Designing a minibinder against a Chryseobacterium alpha/beta hydrolase

A tryptophan in a loop marks this site on the target, an alpha/beta hydrolase from Chryseobacterium. Around it lie other nonpolar side chains and a strand whose edge is available for hydrogen bonding. The binder is a 63-residue miniprotein. All structures and binding outcomes here are computed, with none measured.

Target sequence: MKKQIDSLMKKGIKAGNITVVGTSQGGYIAQYVSYYEKNPQLKFVFIGATFKDDSPEKDKNFRLYGRILSITEKSDDGHVPLSQEQRFIRSDIKEFKEIELNTGLNHGFLFKALNDWIIPAKDWASRN

Starting binder: SKNKILVKSEPSNDEEENKKFLEKVEKIRKKVKASGKGYVVRMIGPAKKEYRDSILKFLESFV

Co-folded model of the target and the binder:
Amino acid sequence: MKKQIDSLMKKGIKAGNITVVGTSQGGYIAQYVSYYEKNPQLKFVFIGATFKDDSPEKDKNFRLYGRILSITEKSDDGHVPLSQEQRFIRSDIKEFKEIELNTGLNHGFLFKALNDWIIPAKDWASRN
Amino acid sequence: SKNKILVKSEPSNDEEENKKFLEKVEKIRKKVKASGKGYVVRMIGPAKKEYRDSILKFLESFV
């Protein structure tokens, strides 16, 4: 939610110390937070959230901003690597990391407390 | 900046489970605050309570 992020920055919290983590549909919301904030210092983690032909990909005006970690699962049907999507390519993100897991759990990998996504997400949020 | 963890999850139909979840989040937030590390995490997830164990484990990783 853009209003909550703006409120934190008005209180003096630096954008580079703020991380928005979105899983599944929460990752769809987090991508729109990235777009509406337009702030290259904010950090984002999208987990299981880059689905084929969703609205961010269909909207040619959509742009991602910020410092982005994208985590996907190879067996998650309909997922796509964010790095190959137009939503990412046209955004020219400078700080980006992509992790493709291979757990075999399809979308259900998010129901498990796996270090495979927890540790990278925690590390991204703890940078600086 | 002080440690701050903000969690947004869609409410479930089970108000007692929502209360227990939020109590666990607050316990973790206090432990993170006591550690003195300064960062802010806003987590956005789907409403299903099946995600809540994974959310709690993620938040605990900051302690």

At the start, the binder's second strand pairs with the target from Asn17 to Thr23, and its second helix lies against target Phe111, Trp117 and their neighbours. Each trial makes mutations in the reference, the best binder so far.

Leu6, in the binder's first strand, just grazes target Leu8. Is Leu6Ile predicted to bind more strongly or more weakly than the reference? Neither; it comes out about equal and is not kept. Isoleucine settles against Leu8, but exchanging such similar side chains apparently matters little.

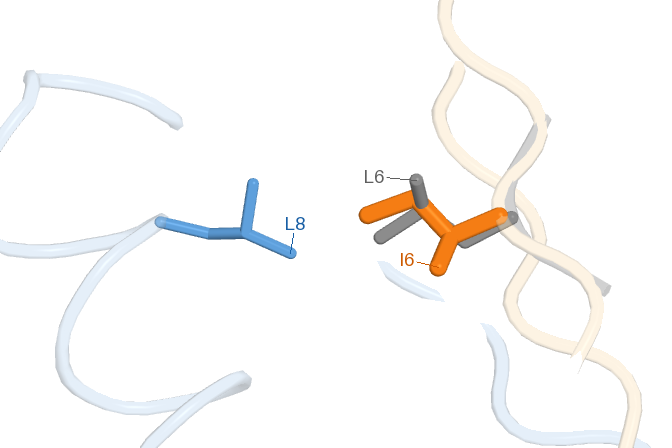
Leu6Ile beside target Leu8, with the old side chain in gray, the new one in orange and the target in blue. The close-ups each come from a single predicted structure, whose polar contacts are dashed; the text counts only contacts that most of the models share.

In the binder's second helix, Glu50 rests on target Phe111, while Ser54 touches target Trp117 and hydrogen bonds to the target backbone from Leu110 to Ala113. Do Glu50Asp and Ser54Asp together favour binding or disfavour it? They strongly disfavour it in the prediction, and are dropped. No reliable bound arrangement emerges. Charged aspartate cannot donate a hydrogen bond as serine does, which may be the trouble, though either mutation could contribute.

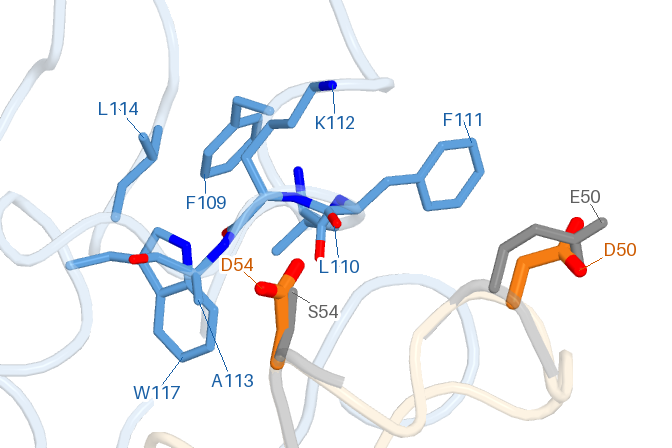
Ser54Asp and Glu50Asp laid onto the earlier pose, near target Leu110, Phe111 and Trp117.

In the binder's second strand, Tyr39 brushes target Asn17, Ala125 and Ser126. Binder Ile44 pairs its backbone with target Val21 and Thr23 and leans on Gly26 and Ile29. Would Tyr39Ala with Ile44Glu be an upgrade? No, a predicted downgrade, so the reference stands. The binder shifts, its Ala39 only skimming target Thr19 and its Glu44 losing the backbone pairing. A charge may fit poorly where isoleucine sat, but the missing tyrosine could also matter.

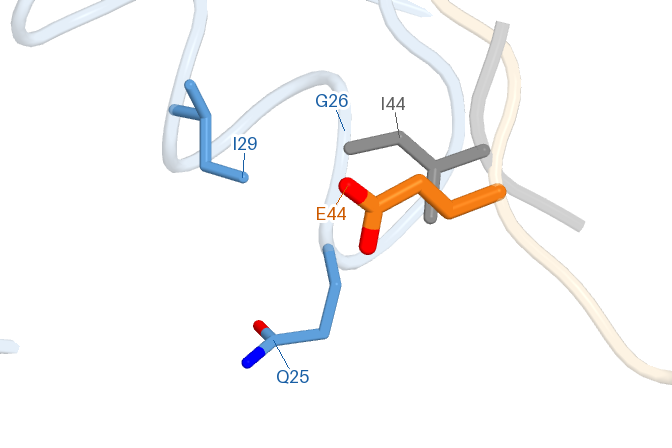
Ile44Glu near target Gln25, Gly26 and Ile29, with the old binder laid onto the new pose.

Binder Phe62, at the end of the second helix, lies against target Lys122 and Ala125, and binder Tyr39 lightly touches the same area. How do Tyr39Trp and Phe62Tyr change binding? They erode predicted binding and are discarded. The variant cannot be placed with confidence. Both side chains grow, so crowding is possible, but this trial cannot separate their effects.

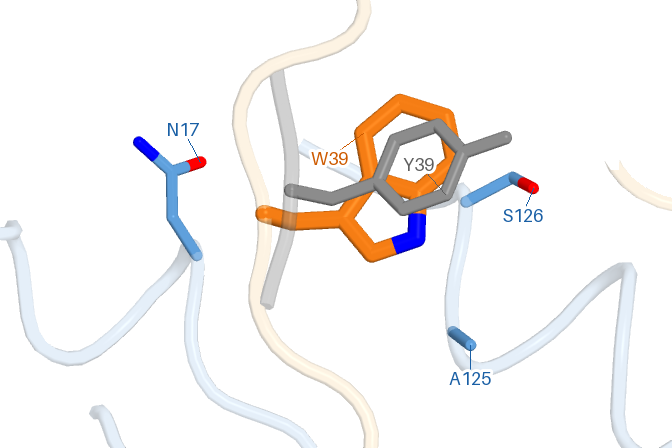
Tyr39Trp with target Asn17, Ala125 and Ser126.

Binder Pro46, in a loop, grazes target Thr23 and Ser24. Phe58, in the binder's second helix, nestles among target Val21, Trp117, Ile118, Ala121 and Lys122. Where does Pro46Leu with Phe58Leu belong: stronger binder, weaker binder or no change? Weaker binder, by prediction, and it is set aside. Leu46 finds no lasting contact, and Leu58 reaches only Trp117 and Ile118. Leucine probably underfills this nonpolar hollow, although losing proline may also alter the loop.

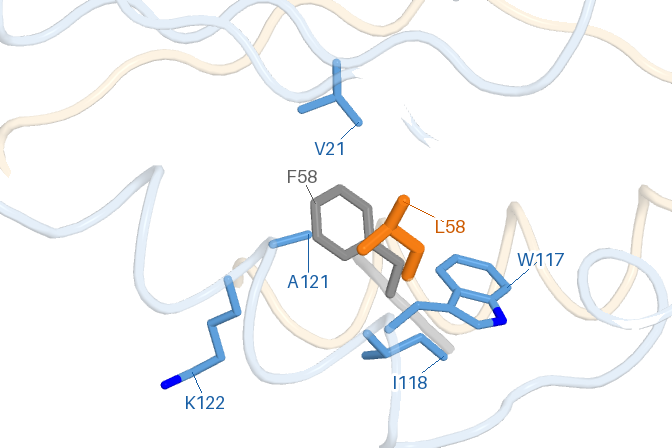
Phe58Leu among target Val21, Trp117, Ile118, Ala121 and Lys122.

Is Phe62Tyr alone, changing the ring that rests on target Lys122 and Ala125, a stronger or a weaker binder than the reference? It is computed to be weaker and is not retained. The prediction yields no dependable complex. The only addition is a hydroxyl, which may lack room or a hydrogen-bond partner. This mutation could be enough to explain the earlier loss alongside Tyr39Trp.

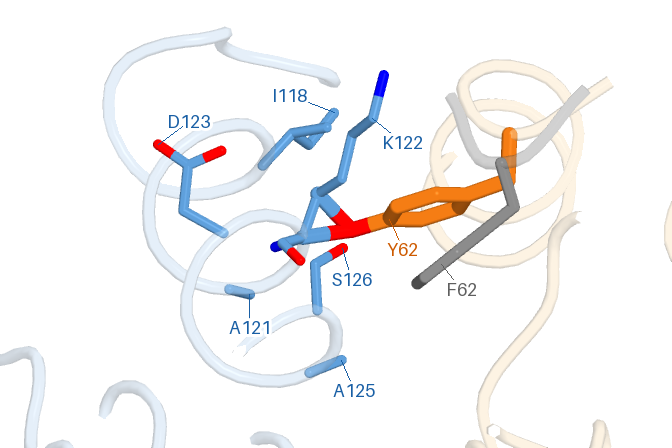
Phe62Tyr near target Ile118, Ala121, Lys122 and Ala125.

Gly38, in a binder loop, skims target Asn17, and binder Ser54 bonds to the target loop beside Trp117. Do Gly38Thr and Ser54Phe favour binding or disfavour it? They are predicted to disfavour it, and the reference holds. The binder's placement becomes uncertain. Phenylalanine is bulky and lacks serine's hydroxyl, so it plausibly suits the target loop poorly, but the glycine replacement may share the blame.

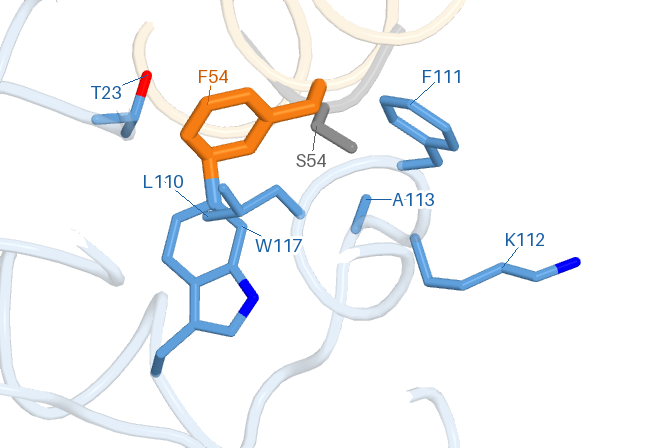
Ser54Phe with target Thr23, Leu110 to Ala113, and Trp117.

Val40, in the binder's second strand, touches target Ile13 and Ile18 and pairs its backbone with Asn17 and Thr19. Lys57, in the binder's second helix, rests on target Ala113. Would swapping in Val40Ser and Lys57Leu be an upgrade? No, the modelled result is a downgrade, and neither is kept. Leu57 still meets Ala113, and Ser40 keeps the pairing and Ile18 but loses Ile13. Reduced nonpolar contact is a possible cause, though neither mutation is tested alone.

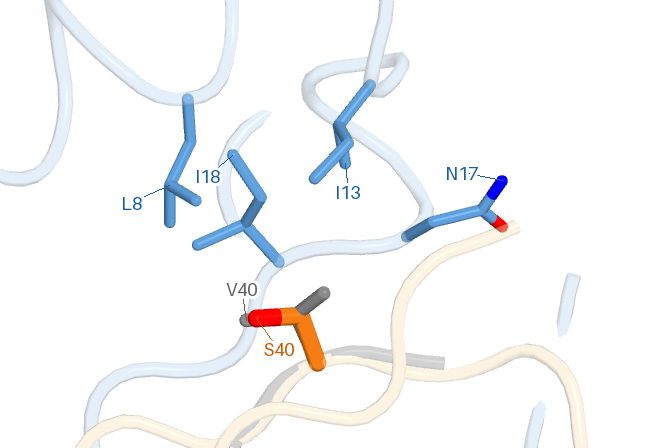
Val40Ser with target Leu8, Ile13, Asn17 and Ile18.

What happens to binding with Val40Gln and Phe58Ala, which replace the valine on target Ile13 and Ile18 and the ring in the hollow by target Trp117? Predicted binding erodes, and the pair is dropped. No trustworthy pose remains to inspect. Alanine would leave the hollow largely empty, consistent with the loss in the Phe58Leu trial, but glutamine's share is unknown.

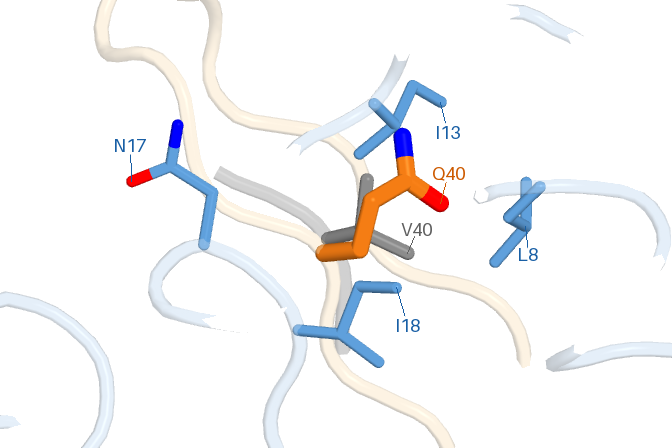
Val40Gln with target Leu8, Ile13, Asn17 and Ile18.

Ser1, at the binder's tip, has no lasting contact with the target. Does Ser1Ala count as stronger, weaker or no change? No change is predicted, so serine stays. Alanine also finds no stable partner, which probably explains the indifference.

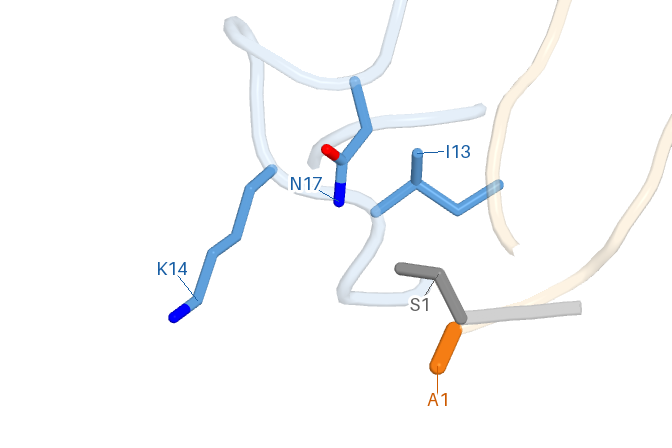
Ser1Ala with target Ile13, Lys14 and Asn17.

Tyr51, in the binder's second helix, sits against target Leu110 and Phe111. Which describes Tyr51His better, stronger or weaker? Neither; it is expected to bind equivalently and is not adopted. Histidine keeps Phe111 and gains a hydrogen bond to target Thr23, perhaps offsetting the lost Leu110 contact.

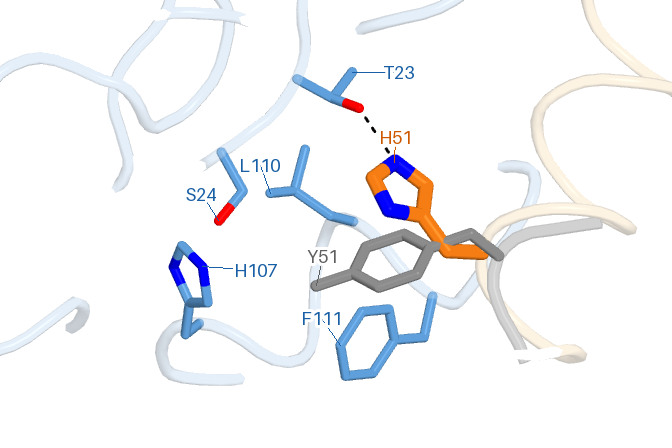
Tyr51His among target Thr23, Ser24, His107, Leu110 and Phe111.

Binder Tyr51 and Ser54 both hold the target loop carrying Leu110 and Phe111. Do Tyr51Val and Ser54Ile favour binding or disfavour it? They disfavour it in the computation and are discarded. The complex has no well-defined arrangement. The pair removes a ring and serine's hydroxyl, and puts two beta-branched residues into a helix; any of these changes could be costly.

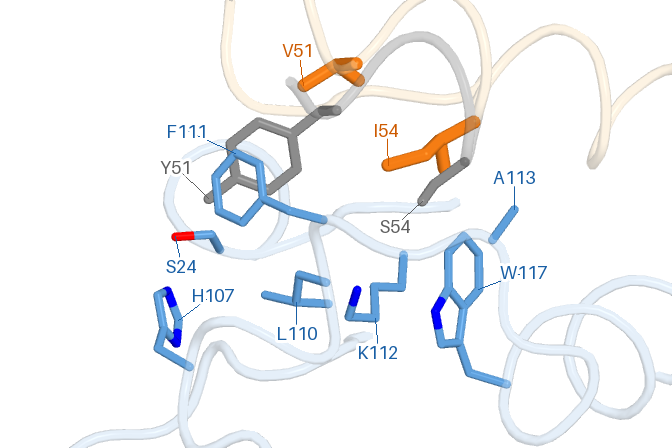
Ser54Ile and Tyr51Val near target His107, Leu110, Phe111 and Trp117.

Along the binder's second strand, Val40 covers target Ile13 and Ile18, and Met43 touches target Val21. Would Val40Glu with Met43Leu be an upgrade? Yes, a large predicted upgrade, and this variant becomes the reference. Glu40 preserves valine's contacts and also reaches target Leu8, while Leu43 stays on Val21. Glutamate's longer side chain may cover more nonpolar surface while leaving its charge in water. Still, these modest changes hardly explain so large a gain, and neither mutation can be credited alone.

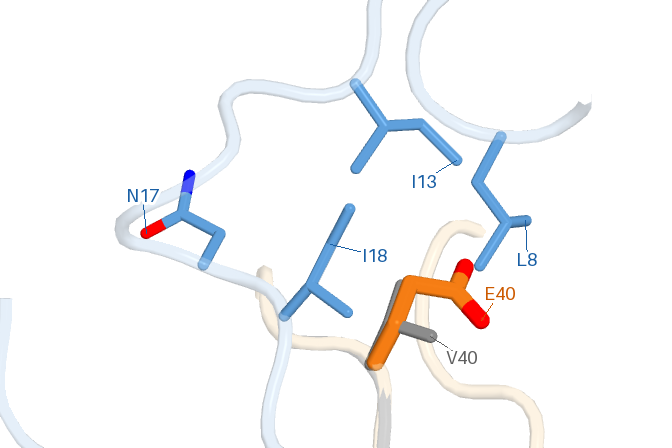
Val40Glu with target Leu8, Ile13, Asn17 and Ile18.

Binder Gly38, in the loop before the second strand, makes only glancing contact with target Asn17. How does Gly38Leu change binding? It sharply erodes predicted binding and is rejected. Leucine gains no steady hold on the target, and the small contact changes elsewhere do not explain the loss. The loop may need a backbone shape that glycine adopts easily, which would also fit the Gly38Thr trial.

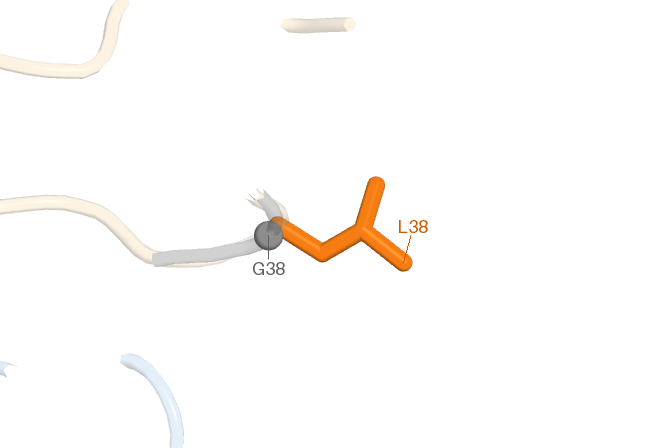
Gly38Leu, with no target residue close enough to be drawn.

Lys4, in the binder's first strand, holds its positive charge near that of target Lys11. Which bin does Lys4His fall into: stronger, weaker or no change? A far stronger binder, by prediction, and the new reference. The pose shifts so that the first strand takes over the pairing from the second. His4 rests on target Leu8 and Ile13 and makes the backbone bonds to Asn17 and Thr19 that binder Glu40 gives up. Binder Leu6 pairs with target Thr19 and Val21, and binder Ile5 meets target Ala125. Largely neutral histidine probably eases the repulsion, letting this strand move in.

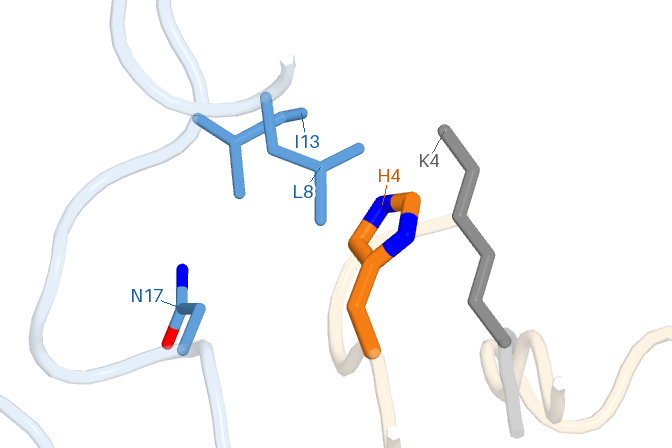
Lys4His near target Leu8, Ile13 and Asn17, with the old binder laid onto the new pose.

In this pose, neither Lys33 in the binder's first helix nor Leu43 in its second strand keeps contact with the target. Do Lys33Glu and Leu43Met make a stronger binder or a weaker one? A stronger one in the prediction, and both are kept. Neither new residue holds onto the target, although binder Ser1 gains a hydrogen bond to target Asn17. The effect is presumably indirect, and the contacts do not reveal which mutation is responsible.

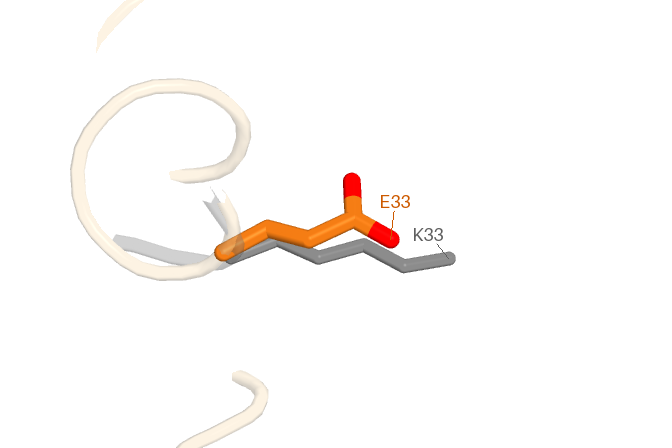
Lys33Glu, with no target residue near enough to be shown.

This last variant is the best overall, with a confidently modelled interface and far better predicted binding than the start. It carries Lys4His, Lys33Glu and Val40Glu, with position 43 back to methionine.

Final binder: SKNHILVKSEPSNDEEENKKFLEKVEKIRKKVEASGKGYEVRMIGPAKKEYRDSILKFLESFV

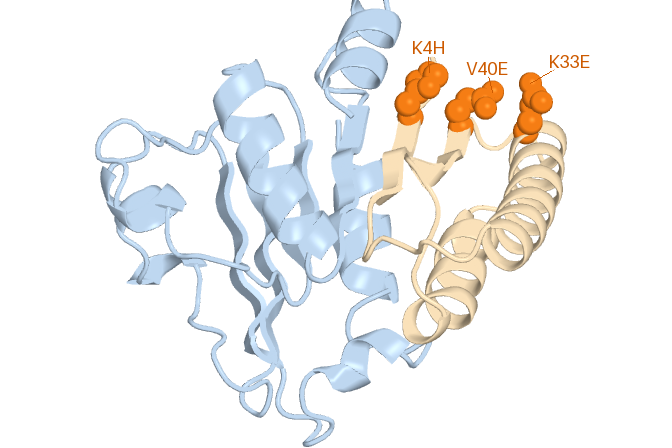
The final complex, with the target in pale blue, the binder in pale orange and the side chains that differ from the start as orange spheres.

What, then, does this target want from a binder? The predictions favour a strand that pairs with the backbone of target Asn17, Thr19, Val21 and Thr23, supplied here by binder His4, Leu6 and Lys8. At position 4 they prefer histidine, which can lie on target Leu8 and Ile13, to a positive charge near target Lys11. Just beyond the strand, binder Ser9 and Glu10 offer polar partners to the target stretch from Thr23 to Gln25.

On the binder's helix, they favour a ring at 51 against target Phe111, with tyrosine and histidine comparable in the earlier pose. They also favour a small hydrogen-bond donor at 54, phenylalanine at 58 in the hollow by target Trp117, and phenylalanine rather than tyrosine at 62. They argue against replacing binder Gly38 and, on the less certain evidence of paired mutations, against bulk or negative charge at 54 and smaller side chains at 58.